Researcher: A helical tyrosine, flanked by two arginines, marks this site on endoribonuclease YbeY from Hyphomicrobium.

The target is: MPDEPDSRRSLTESTPGAALWLSLDIVHEAESWGSVDGLEPLIEEAGRALAAAPRFSHFTPAEACIALADDAAVHELNLRYRGKDKPTNVLSFPATPMGHPSEDVAPRALGDLVLAHETLVREAAEQGIPLAHHLQHLVIHGLLHLLGYDHETERQAEEMEAMEVEILASLGIPNPYLDETNPIAS

The starting minibinder is: NSSSGETEEERARRLRLNLAEDTGILRRRLRALGSRILSEEEFFEVFKAAFLELVERRGIPPKFIKETFEAYLLFLPIYRKAWVKRQQQ

Modeller: All structures and effects on binding here are computed, not measured. Mutated residues are the binder's, and their contact partners are the target's.

Researcher: What about serine in place of Thr23, which hydrogen-bonds to Asp112, and glutamate in place of Arg28, which pairs with Glu103?

Modeller: The calculation favors this step, making it the parent sequence. Ser23 keeps the bond and Glu28 rests against Met98; neither earns sole credit.

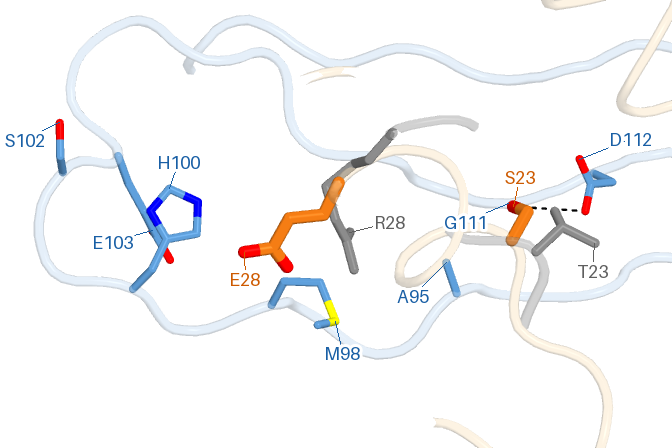
Mutations to Ser23 and Glu28 (old side chains gray, new orange), with target Met98, Glu103 and Asp112 in blue. In every panel, a dashed line is a polar contact in that particular model; some don't hold up in repeat predictions, and the text doesn't count them.

Researcher: Glutamate in place of Arg58, which hydrogen-bonds to Thr96, and methionine in place of Arg86, salt-bridged to Asp25 and Glu63?

Modeller: Strongly disfavored. Glu58 loses contact and Met86 only grazes Asp25, so the lost polar interactions probably matter.

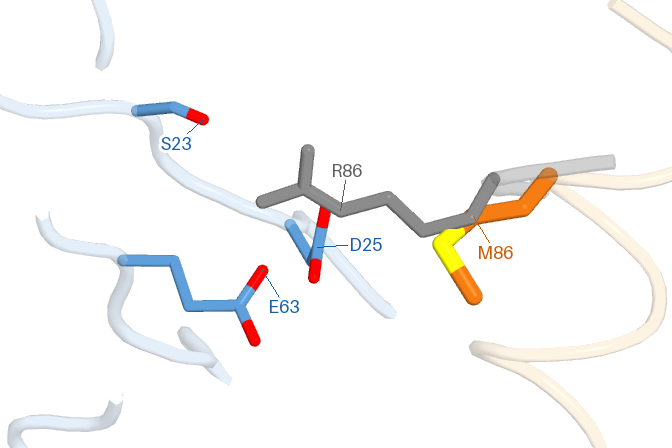
Methionine in place of Arg86, with target Asp25 and Glu63.

Researcher: Glycine in place of Leu17, serine in place of Ala20, valine in place of Arg58 and leucine in place of Ala71? Arg58 and Ala71 make the firm contacts, with Thr96 and Tyr81 respectively.

Modeller: That is predicted to be deleterious. Ser20 and Leu71 touch Tyr81, but losing the Thr96 bond may outweigh that.

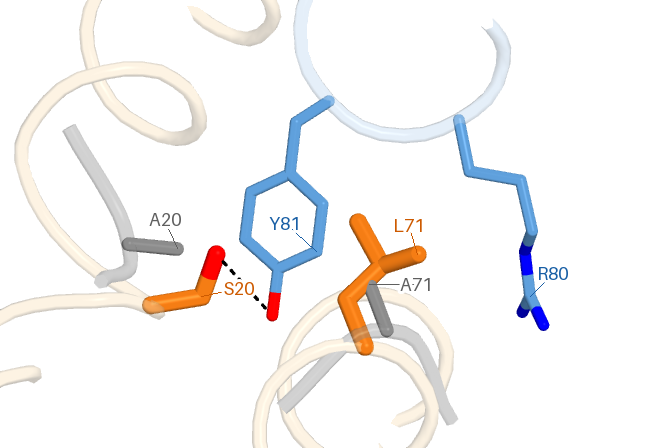
Mutations to Leu71 and Ser20, with target Arg80 and Tyr81.

Researcher: Glutamate in place of Leu17, lysine in place of Arg29, methionine in place of Tyr72 and tyrosine in place of Trp83? Leu17 grazes Arg80 and Tyr81, and Tyr72's backbone bonds to Tyr81.

Modeller: Strongly favored, so this becomes the parent sequence. Of the four, only Met72 even brushes the target. The binder shifts, setting its Ala12 and Leu15 against Tyr81, which may explain the gain.

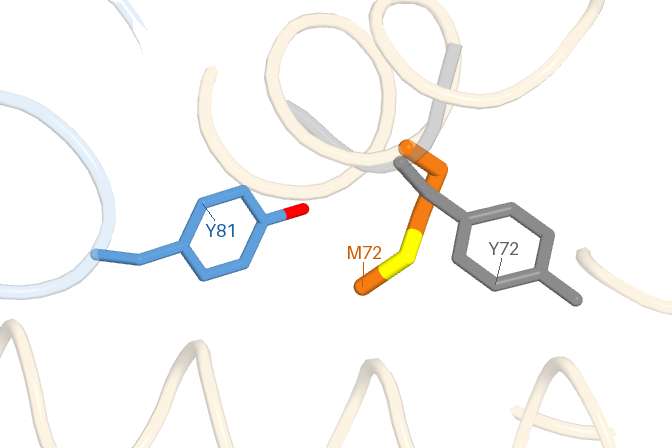
Methionine in place of Tyr72, with target Tyr81.

Researcher: Tryptophan in place of Arg16, which bonds to Tyr81's backbone, and glutamate in place of Leu19, which lies against Tyr81 and Phe93?

Modeller: The calculation disfavors them. Trp16 meets Pro94 and Pro97 instead, while Glu19 leaves Phe93 and probably repels Asp112.

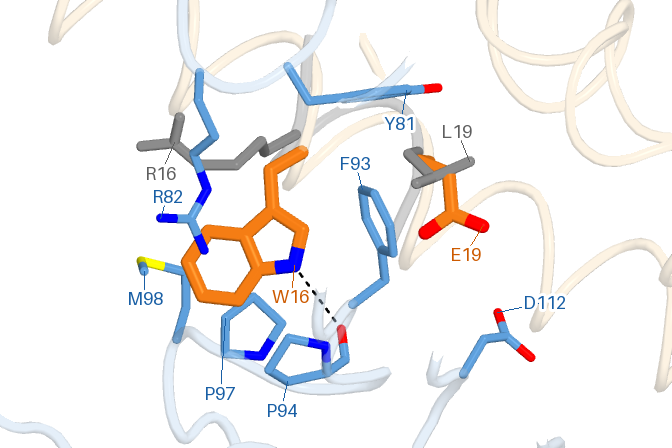
Mutations to Trp16 and Glu19, with target Tyr81, Phe93 and Asp112.

Researcher: Serine in place of Thr7 and Met72, and arginine in place of Glu28 and Glu56? Only Met72 reaches the target, brushing Tyr81.

Modeller: Predicted to be deleterious. Arg28 meets Met98 and Ser72's backbone bonds to Tyr81, but a shift pulls binder Ala12 and Leu15 off that tyrosine, the likely cost.

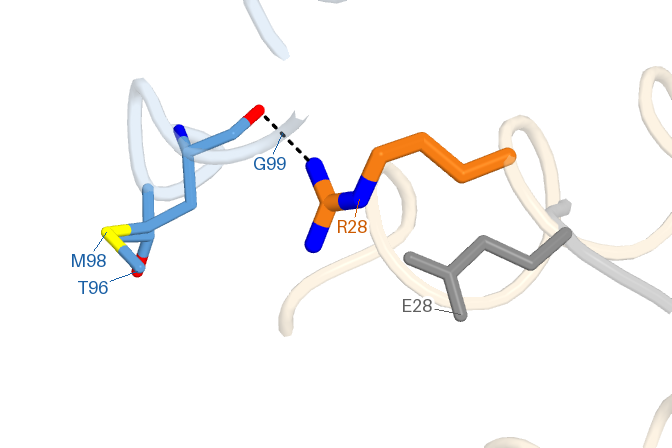
Arginine in place of Glu28, with target Met98.

Researcher: Valine in place of Ala20, beside Ala95 and Thr96, and lysine in place of Ile78, against Glu29 and Ala67?

Modeller: Heavily disfavored, and no reliable complex emerges. Valine may crowd the loop, or lysine may bury a charge.

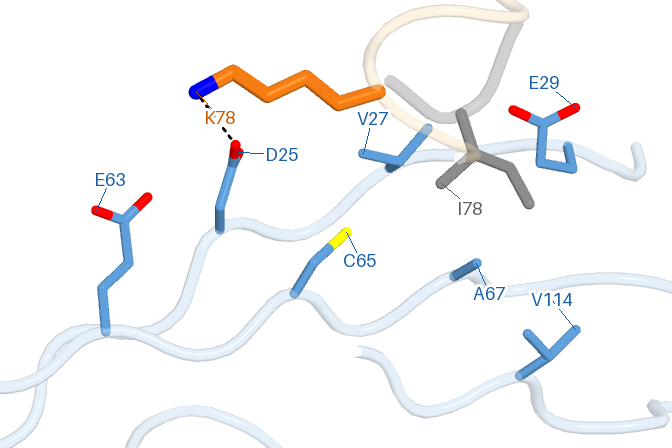
Lysine in place of Ile78, with target Glu29 and Ala67.

Researcher: Methionine in place of Ile60, lysine in place of Phe64 and Arg86, and glutamine in place of Tyr79? Tyr79 skims Asp112, and Arg86 pairs with Asp25.

Modeller: Predicted to be neutral, so the parent sequence stays. Only Lys86 makes contact, bridging to Asp25 and Glu63; either positive side chain seems to serve.

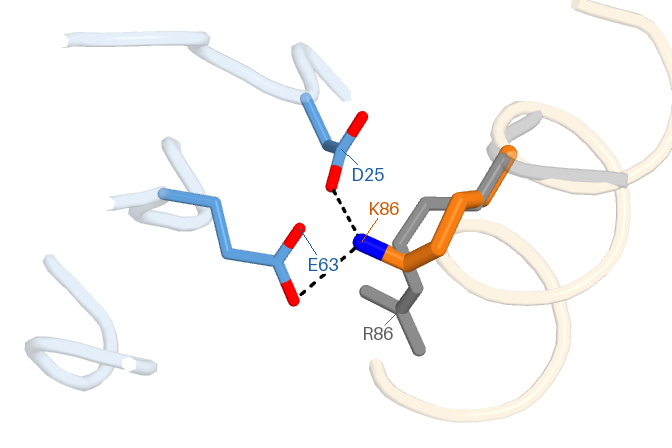
Lysine in place of Arg86, with target Asp25 and Glu63.

Researcher: Glutamate in place of Ala20, arginine in place of Glu70, phenylalanine in place of Leu74 and valine in place of Ala82? Ala20 meets Ala95, Glu70 pairs with Arg80, Leu74 touches Glu76, Leu77 and Arg80, and Ala82 grazes Val27.

Modeller: The calculation strongly disfavors this, leaving the binder's placement uncertain. Larger side chains may overfill the interface.

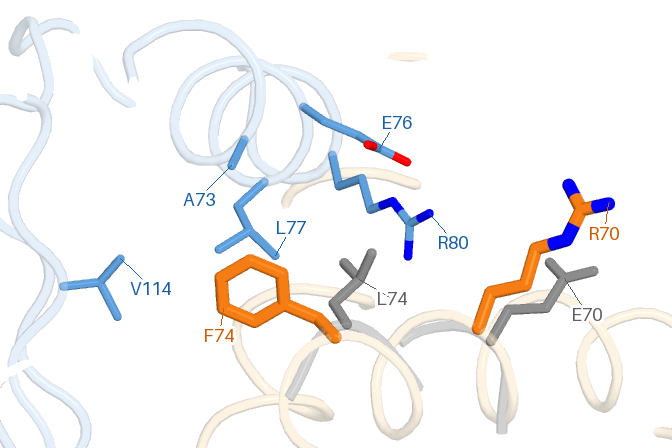
Mutations to Phe74 and Arg70, with target Leu77 and Arg80.

Researcher: Leucine in place of Glu9 and Lys85, isoleucine in place of Leu19 and asparagine in place of Leu74? Lys85 pairs with Glu40, Leu19 touches Phe93, and Leu74 touches Leu77.

Modeller: Predicted to be highly deleterious, with no dependable arrangement. Losing nonpolar packing or the salt bridge could be responsible.

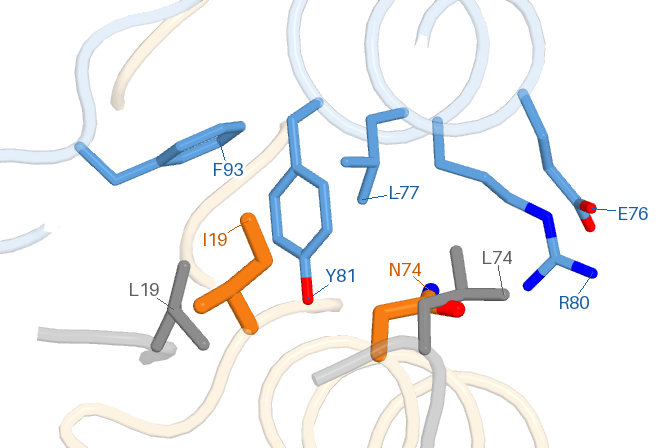
Mutations to Asn74 and Ile19, overlaid on the parent's pose, with target Leu77, Tyr81 and Phe93.

Researcher: Tyrosine in place of Arg16, bonded to Tyr81, and asparagine in place of Glu21, which skims Thr96?

Modeller: Disfavored. Tyr16 lies along Arg80 to Gly83 and Asn21 bonds to Asp112, but binder Ala12 and Leu15 again shift off Tyr81, plausibly outweighing those contacts.

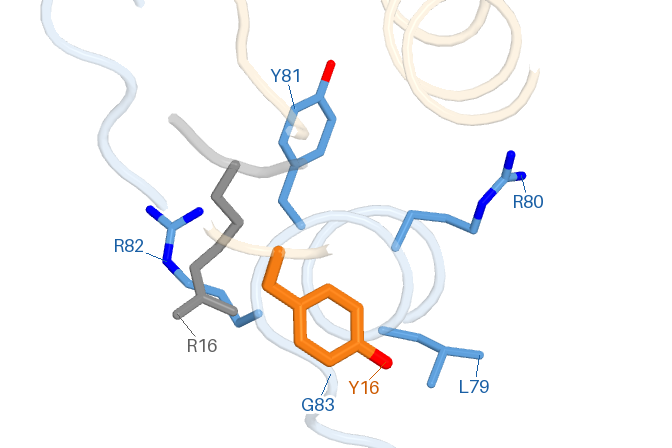
Tyrosine in place of Arg16, with the old binder overlaid on the new pose near target Tyr81 and Arg82.

Researcher: Lysine in place of Glu70, Arg80's partner, and glycine in place of Ala71, against Tyr81?

Modeller: The prediction is neutral, and neither is kept. Lys70 only grazes Arg80 while Gly71 retains the backbone bond to Tyr81, suggesting the salt bridge is dispensable.

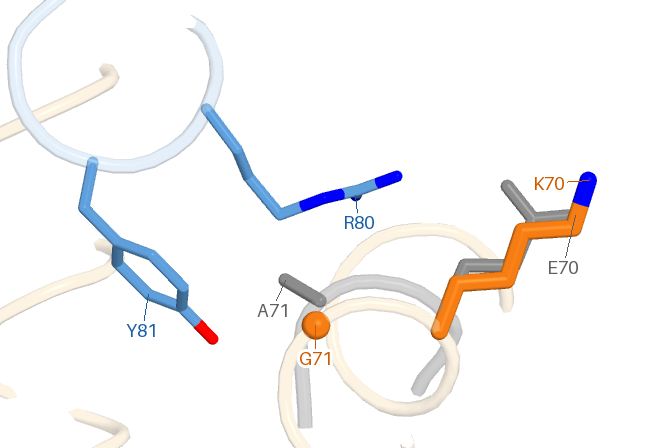
Mutations to Gly71 and Lys70, with target Arg80 and Tyr81.

Researcher: Glutamine in place of Glu21 and lysine in place of Tyr79, which lightly touch Thr96 and Asp112 respectively?

Modeller: Strongly disfavored, although Lys79 pairs with Asp112 and Gln21 brushes Ala95. Binder Arg27 leaves Ala109, but the contacts hardly explain such a drop.

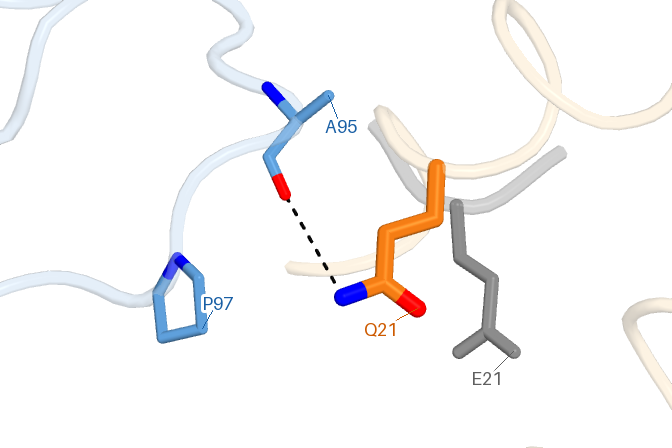
Glutamine in place of Glu21, with the old binder overlaid on the new pose near target Ala95 and Pro97.

Researcher: Valine in place of Arg16 and Leu19, both on Tyr81, isoleucine in place of Ala20, by Ala95, and phenylalanine in place of Ile78, by Ala67?

Modeller: These are predicted to be severely deleterious, giving no trustworthy complex. Three beta-branched residues may strain the first helix, and phenylalanine may not fit.

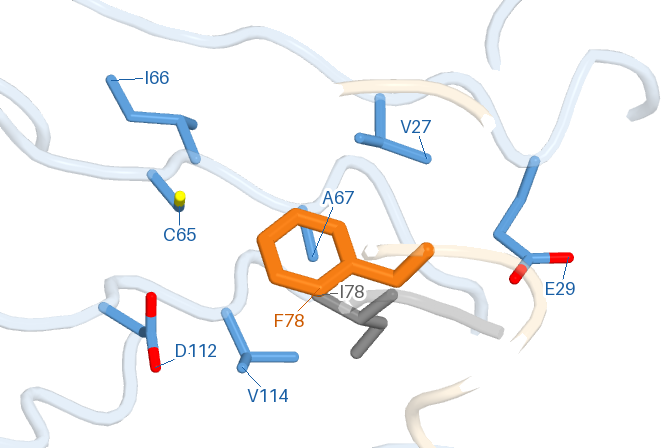
Phenylalanine in place of Ile78, with target Glu29 and Ala67.

Researcher: Arginine in place of Leu19, lysine in place of Leu74, methionine in place of Phe75 and phenylalanine in place of Lys85? The first three cover Leu77, Tyr81 and Phe93; Lys85 pairs with Glu40.

Modeller: Strongly disfavored, with no credible placement. Charges on that nonpolar patch are a plausible cause, as is the missing salt bridge.

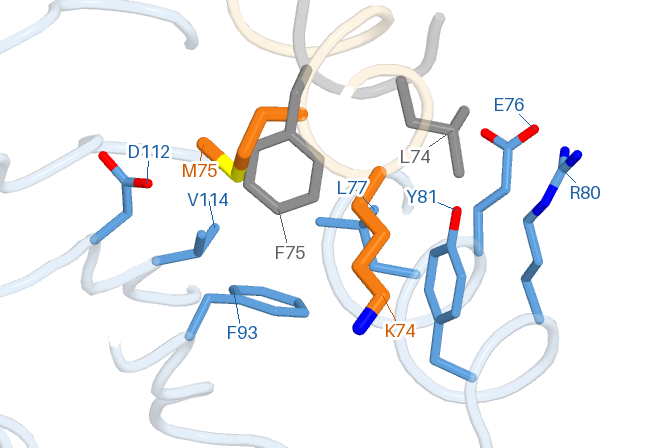
Mutations to Met75 and Lys74, with target Leu77, Tyr81 and Phe93.

Researcher: Which design is best overall?

Modeller: The fourth step's, strongly favored over the start. It carries Glu17, Ser23, Glu28, Lys29, Met72 and Tyr83: NSSSGETEEERARRLRENLAEDSGILREKLRALGSRILSEEEFFEVFKAAFLELVERRGIPPKFIKETFEAMLLFLPIYRKAYVKRQQQ

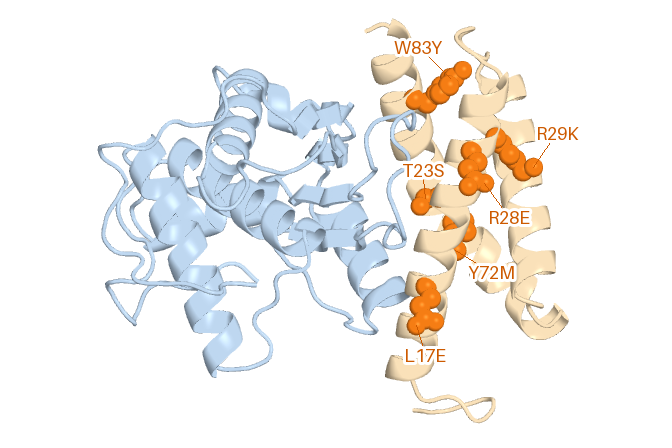
The final complex, target pale blue and binder pale orange, with mutated side chains as orange spheres.

Researcher: What does this target want from a binder?

Modeller: The predictions favor surrounding target Tyr81 with nonpolar Ala12, Leu15, Leu19 and Phe75, while Arg16 bonds to its backbone. Binder Leu74 and Ile78 extend the packing to Leu77 and Ala67, and positive residues at binder positions 81, 85 and 86 meet Glu29, Glu40 and Asp25.

Because mutations came in groups, individual roles are inferred. Still, the predictions argue against bulk at binder position 20, charged or polar residues at 19, 74 and 78, and changes that pull Ala12 and Leu15 off the target's tyrosine.